Our starting design was a 77-residue helical minibinder, modelled with its second helix lying across the target, an MmcQ/YjbR family DNA-binding protein.

The target sequence: MATWDDVRRIAAALPEVTEHASYDGRPVWRVKDKAFAWDRPLRQADLAALGRTAPDGPVLAARVPDLGAKEALLADDPTVYFTTPHFDGFPAVLVRLDGVTTDDLQELLTEAWLCRAPKRLANQYEADH

The starting binder: GLEEKKKELRELEKEIKKILEKIVDAIIEEAEKSGNKALAKDAKQFKEEEVDIALYKTMAVLVKLFGVSEKDYFGDQ

This is the structural model for those sequences.
Amino acid sequence: MATWDDVRRIAAALPEVTEHASYDGRPVWRVKDKAFAWDRPLRQADLAALGRTAPDGPVLAARVPDLGAKEALLADDPTVYFTTPHFDGFPAVLVRLDGVTTDDLQELLTEAWLCRAPKRLANQYEADH
Amino acid sequence: GLEEKKKELRELEKEIKKILEKIVDAIIEEAEKSGNKALAKDAKQFKEEEVDIALYKTMAVLVKLFGVSEKDYFGDQ
Repeated sequence: MATWDDVRRIAAALPEVTEHASYDGRPVWRVKDKAFAWDRPLRQADLAALGRTAPDGPVLAARVPDLGAKEALLADDPTVYFTTPHFDGFPAVLVRLDGVTTDDLQELLTEAWLCRAPKRLANQYEADH
Repeated sequence: GLEEKKKELRELEKEIKKILEKIVDAIIEEAEKSGNKALAKDAKQFKEEEVDIALYKTMAVLVKLFGVSEKDYFGDQ
């Protein structure tokens, strides 16, 4: 199952990625100053909204291309991908890091990077891969 | 045309983000000067986590008002 070291390794392999500390010291991964993934533990409002279904392990947030892609991931594997009211209407998904495979994590982070990278950089990446 | 509307929307998005961040930065600065650590933390969290969400939702409304689809606007970025 995936770890934060896996997130760092995969993110570092993507072009022009930098790691930043959030307001409380947790990692945020950016491409050209646009965040595409970050360490996002659940807050009290999230826990209240999810109730007994709230996961208690490490949580990764990742951008997705659009709300359709978000719904597709949520439907595809609801034991791994979830959301909260805070993220309603926003193209990001929450991930149970200890429930996702490293292969699925790599695909997720690559797609998150692609949808946030400048068009030229994303096109070059896709042409090379 | 569609491309002119998208250009106007991109310019509006930049201006709205700039104004939101300027307001939040002013709140952070005042909270730190006054020693209000709880407010400073809340404002920094808002800047990092809420500004992008608020901006996305605002732009989703504006693209509708301009007669532009969300796919055309957000899919081109």

At one end of the interface, binder K41, Q45 and E48 gathered around target Y23. In the middle, binder E49 formed salt bridges with target R40 and R43. Farther along, binder I53, Y56 and K57 covered the target loop region from H86 to P91. All the structures and binding outcomes here were computed, and none was measured.

We began with Q45E and I53M. Binder Q45 had touched target Y23 and R43, and I53 had rested against target H86, F87 and F90. The mutant's complex was predicted to be about as tight as the original, so the starting design stayed the current lead. Both new side chains kept the old contacts. Methionine, greasy and flexible, could probably fill much the same space as isoleucine.

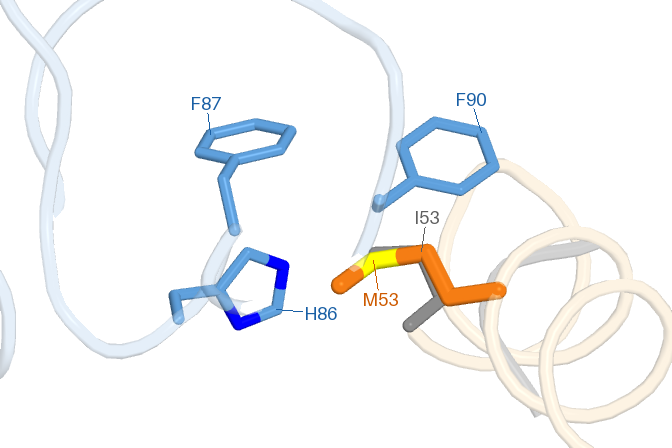
I53M beside target H86, F87 and F90, with the old side chain gray, the new one orange and target residues blue. Here and below, any dashes link polar atoms that lie close in one sampled model; only those that persist from model to model count as bonds in the text.

Next came Q45R, E49D, E50L and Y56F. Besides the contacts of Q45 and E49, this involved binder E50's hydrogen bond to target H86 and Y56's packing against target F90 and P91. The prediction: a poorer binder than the current lead. R45 paired with target D24, D49 kept the salt bridges and F56 kept the packing, while L50 made no lasting contact. The lost hydrogen bonds to target Y23 and from position 50 may have mattered, but the contacts singled out no cause.

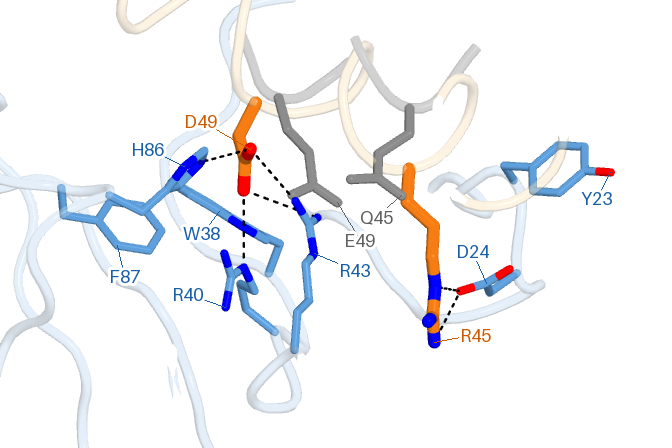
E49D and Q45R with target Y23, D24, R40, R43 and H86.

Another mutant paired K44E with Y56Q. Binder K44 had only grazed target Y23, while Y56 lay against target F90 and P91. Within the binder, these changes sharply decreased predicted affinity. E44 touched Y23 and Q56 still reached both its partners, but binder K57 lost its hold on target D88 and G89. A polar amide was perhaps a poor substitute for an aromatic ring on that nonpolar surface.

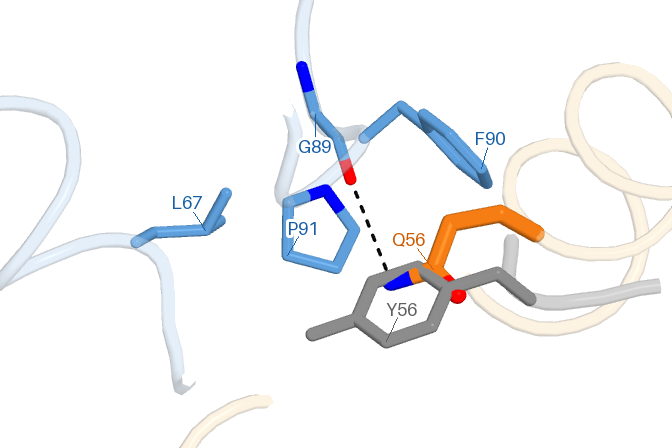
Y56Q with target L67, G89, F90 and P91.

E49R and E50R reversed the charges of the binder glutamates that met target R40 and R43, and H86, respectively. Put simply, the binder was predicted to stick far less tightly. It had no reliable placement, so there were no new contacts to read. Repulsion between the added arginines and the target's own was a plausible explanation.

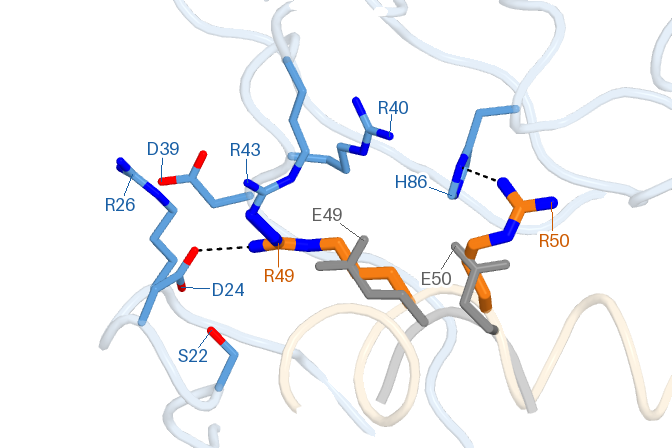
E49R and E50R with target R26, R40, R43 and H86.

Then came E49Y and I53F, putting rings in place of the acid beside target R40 and R43 and the isoleucine against target H86, F87 and F90. Against the target, they made for a much worse binder in the prediction, with no dependable binding position. Tyrosine could not supply the negative charge, and phenylalanine may have been too bulky, though their effects could not be separated.

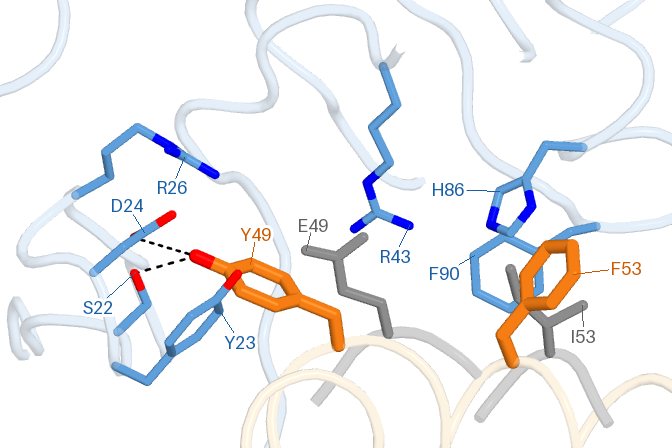
E49Y and I53F with target R43, H86 and F90.

With Y56V and K57R, we changed the ring against target F90 and P91, and the lysine that touched target G89 and hydrogen-bonded to the backbone of D88. The modelled complex was looser than with the current lead. R57 bonded to the backbone of target P85, H86 and D88, but V56 reached only F90. The extra hydrogen bonds apparently did not make up for the lost nonpolar coverage.

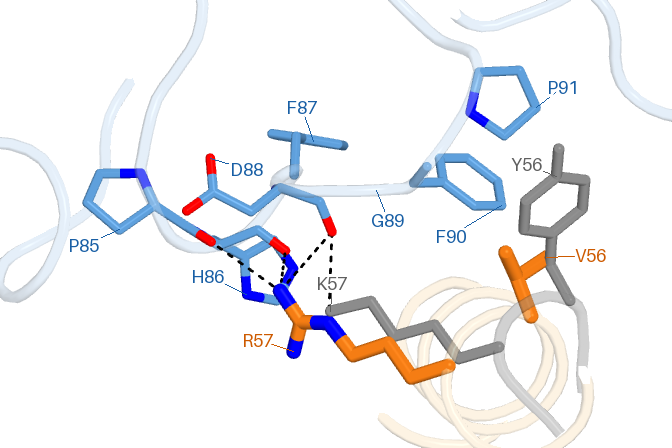
K57R and Y56V with target P85, H86, D88, F90 and P91.

K44R and G75Q altered positions at the margins, where binder K44 brushed target Y23 and G75, in the third helix, had no stable contact. The verdict: likely a better binder, and this mutant became the current lead. R44 settled against Y23, and Q75 hydrogen-bonded to target D66. Binder E49 also gained hydrogen bonds to target W38 and H86 and contact with F87, while E50 gave up its bond to H86. Either mutation could have helped, directly or by reseating the helix.

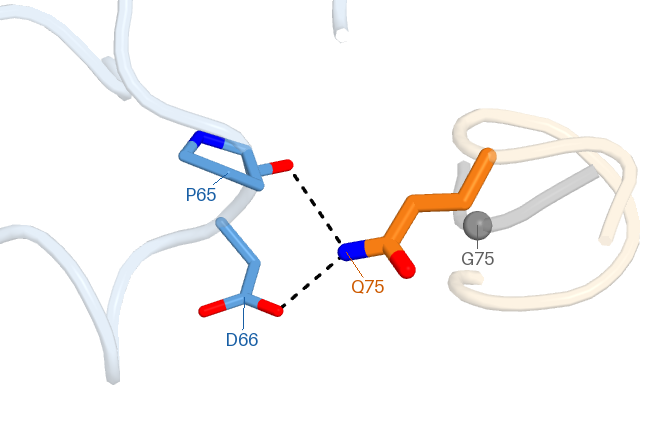
G75Q with target P65 and D66.

On that background came E48D and E49L. Binder E48 had lain against target S22 and Y23, bonding to the latter's backbone, and E49 now linked target W38, R40, R43 and H86. The changes greatly reduced computed affinity. D48 kept its contacts, but L49 traded the whole polar network for packing against target V28 and W38. That pointed to the missing carboxylate as the likelier cause.

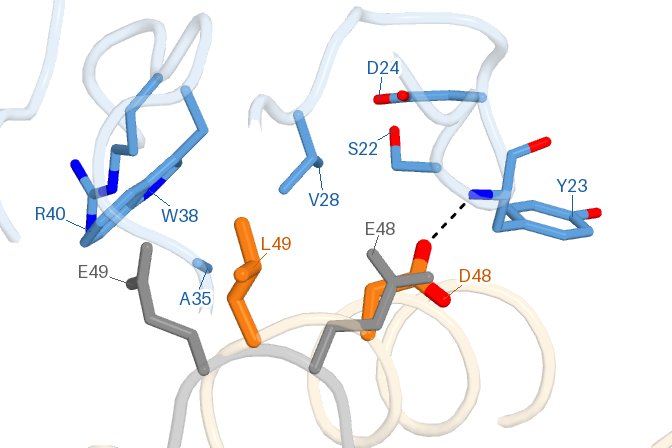
E49L and E48D with target S22, Y23, V28, W38 and R40.

The next pair was K57E and D76G. Binder K57 had held target D88 and G89, while D76, in the tail, skimmed target K119. The binder was expected to stick much less tightly, and no trustworthy arrangement emerged. Glutamate could not donate lysine's hydrogen bond to the backbone and may have been repelled by D88, though the tail mutation could also have contributed.

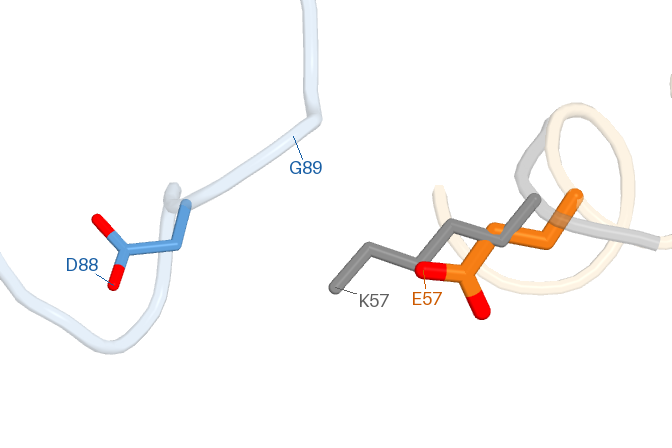
K57E with target D88 and G89.

E48P, D52R, K57P and Q77W arrived together. Binder E48 and K57 had bonded to the target backbone at Y23 and D88, while D52 and Q77 only brushed target F90 and K119. These made for a far worse predicted binder, whose position was uncertain. Proline lacks the backbone amide hydrogen that a helix relies on, so the substitutions may have distorted the main binding helix.

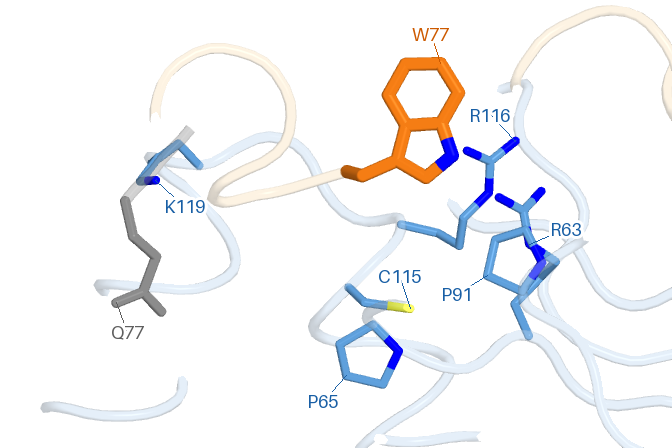
Q77W, with the mutant laid onto the earlier design's pose, near target R63, P65, R116 and K119.

Another mutant combined E50R and K64G. In the current lead, binder E50 formed a salt bridge with target R43 and touched H86, while K64 had no regular partner. The complex was predicted to be looser. R50 hydrogen-bonded to H86, but the salt bridge was gone, and binder K41 and R44 came away from target Y23. The charge reversal near R43 was one suspect, and a helix-weakening glycine was another.

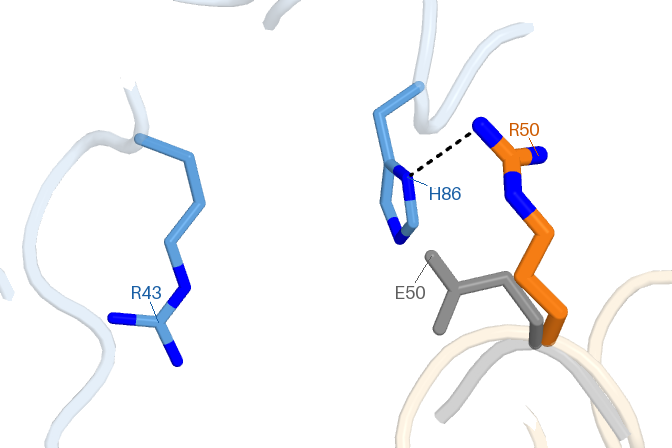
E50R with target R43 and H86.

D52L and Q75K replaced a binder aspartate that scarcely met target F90 and the glutamine bonded to target D66. The result: likely on par with the current lead, which stayed in place. L52 still only grazed F90, and K75 found no lasting partner. Unless the effects cancelled, the D66 bond was worth little, and a greasy side chain at 52 added nothing.

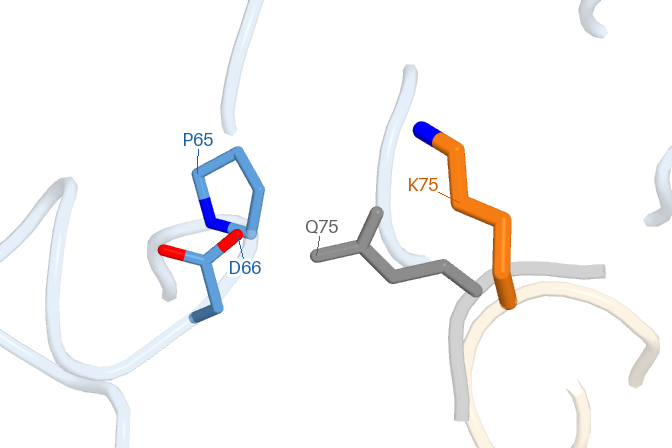
Q75K with target P65 and D66.

Then we had K41R and Y56S, at binder positions touching target Y23, and target F90 and P91, respectively. Predicted affinity fell steeply. R41 kept its contact, but S56 lost P91, and binder E49 lost its bonds to target W38, R40 and H86. Removing the ring may have unsettled the helix well beyond position 56.

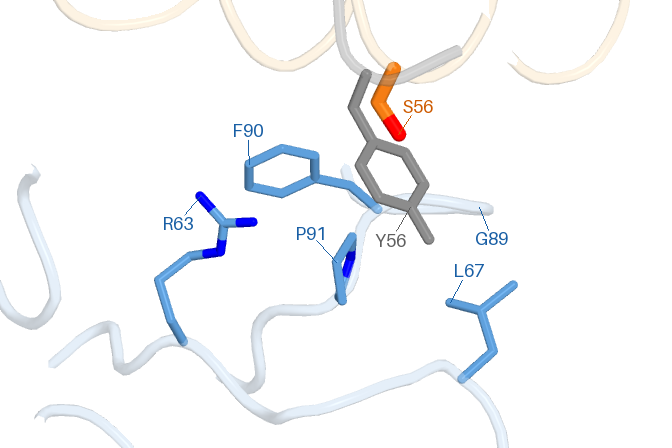
Y56S with target G89, F90 and P91.

E48L and I53F changed the binder glutamate beside target S22 and Y23 and the isoleucine against target H86, F87 and F90. In the model, this binder stuck far less tightly and could not be placed with confidence. I53F had now appeared twice with that result, consistent with crowding, although each time a glutamate had been removed too.

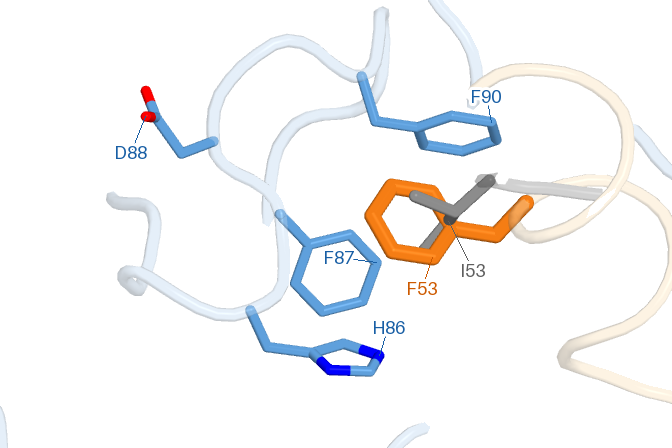
I53F with target H86, F87, D88 and F90.

E48I and Q77V revisited that glutamate, along with the terminal glutamine that skimmed target K119. They made for a worse predicted binder. V77 remained marginal, while I48 left target S22 and Y23 for V28. Binder K41 lost target Y23, and E50 lost its salt bridge to target R43. The new nonpolar contact seemed a poor exchange for a polar anchor.

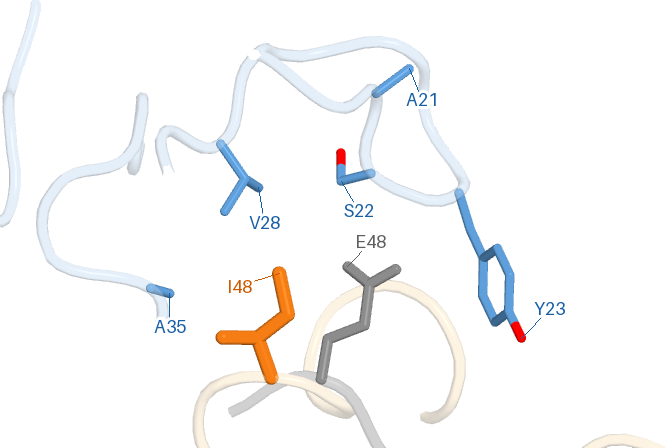
E48I with target S22, Y23 and V28.

Next were E8I, K41E, F46Y and D52E. Binder E8 and F46 had no persistent target contact, K41 touched target Y23, and D52 brushed target F90. The complex was predicted to be tighter, and this mutant became the current lead.

The longer E52 formed salt bridges with target R63 and R116 and lay against F90. Y46 hydrogen-bonded to target R26 and leaned on R43. E41 kept Y23, and I8 stayed off the interface. Binder D42 also paired with target R43, and Q45 took over from E48 in bonding to the backbone of target Y23. Engaging more target arginines was a plausible source of the gain, but no single mutation could take the credit.

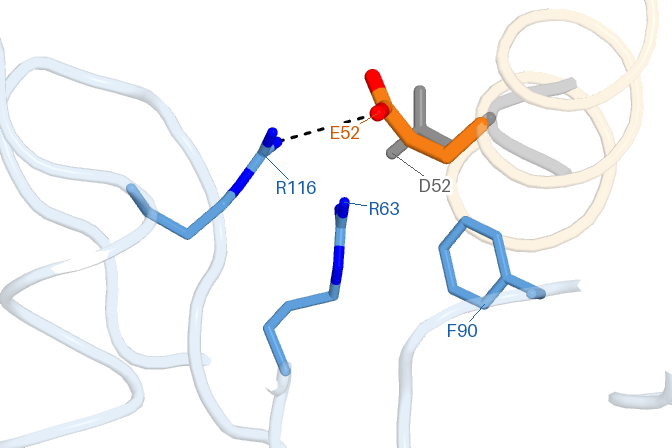
D52E with target R63, F90 and R116.

From there, E41K and D42E changed the binder residues touching target Y23 and salt-bridging to target R43. The prediction: about as good a binder as the current lead, which was retained. Both contacts survived. Restoring the lysine at no evident cost suggested that K41E had contributed little to the preceding gain.

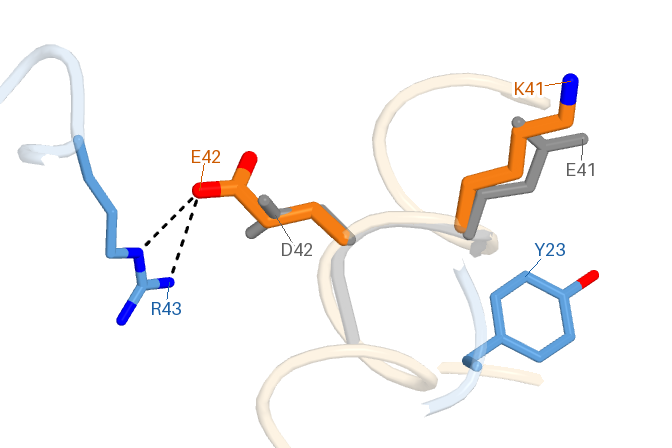
E41K and D42E with target Y23 and R43.

Another mutant carried Q45L, Y46L, E48L and E49S. Binder Q45 had bonded to target S22, Y23 and D24, Y46 to target R26, and E48 to target R30, while E49 held its network around target R40 and R43. These changes sharply decreased predicted affinity. The binder shifted, with L45 against target D24, P41 and R43, and L48 against target W38, while L46 and S49 made only glancing contact. Nonpolar packing apparently could not replace the lost hydrogen bonds and salt bridges.

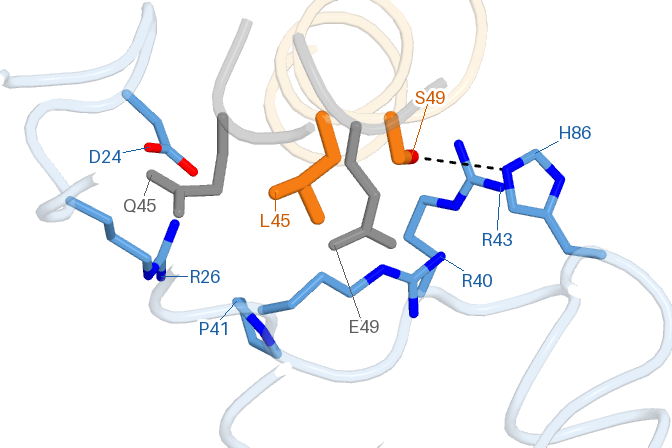
Q45L and E49S, with the old binder laid onto the new pose, near target D24, R26, R40, P41, R43 and H86.

The best design overall therefore carried K44R and G75Q, followed by E8I, K41E, F46Y and D52E. It was predicted to bind far better than the start, with a confidently modelled interface.

Its sequence: GLEEKKKILRELEKEIKKILEKIVDAIIEEAEKSGNKALAEDARQYKEEEVEIALYKTMAVLVKLFGVSEKDYFQDQ

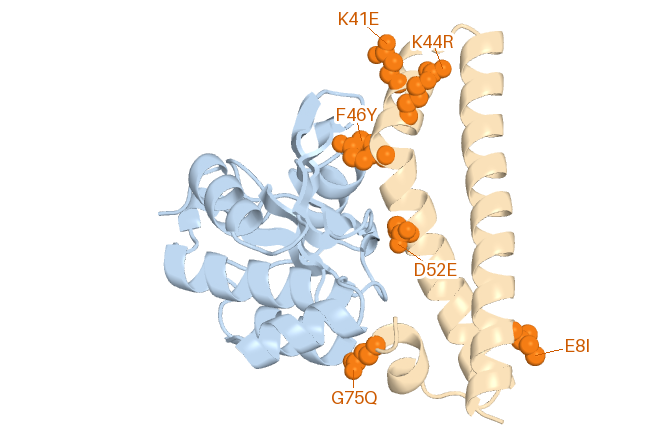
The final complex, with the target pale blue, the binder pale orange and side chains that differ from the start as orange spheres.

So what did this target want? Mutations always came in groups, so these were trends, but the predictions favored a helix presenting acids to the target's arginines. Binder E49 was central, reaching target R40, R43, W38 and H86, and every mutant that replaced it fared worse, even with aspartate. Around it, binder D42 and E50 met target R43, E48 met R30, and E52 was long enough to reach R63 and R116. Binder Q45 and Y46 added hydrogen bonds, and R44 rested against target Y23.

At the target's H86 to P91 stretch, the predictions favored isoleucine or methionine at binder position 53, tyrosine at 56, and lysine at 57 to bond with the backbone. Binder positions 41 and 75 looked more forgiving. The predictions argued against positive charge at 49 or 50, nonpolar residues at 48 or 49, phenylalanine at 53, smaller side chains at 56, an acid at 57, and proline within the binding helix.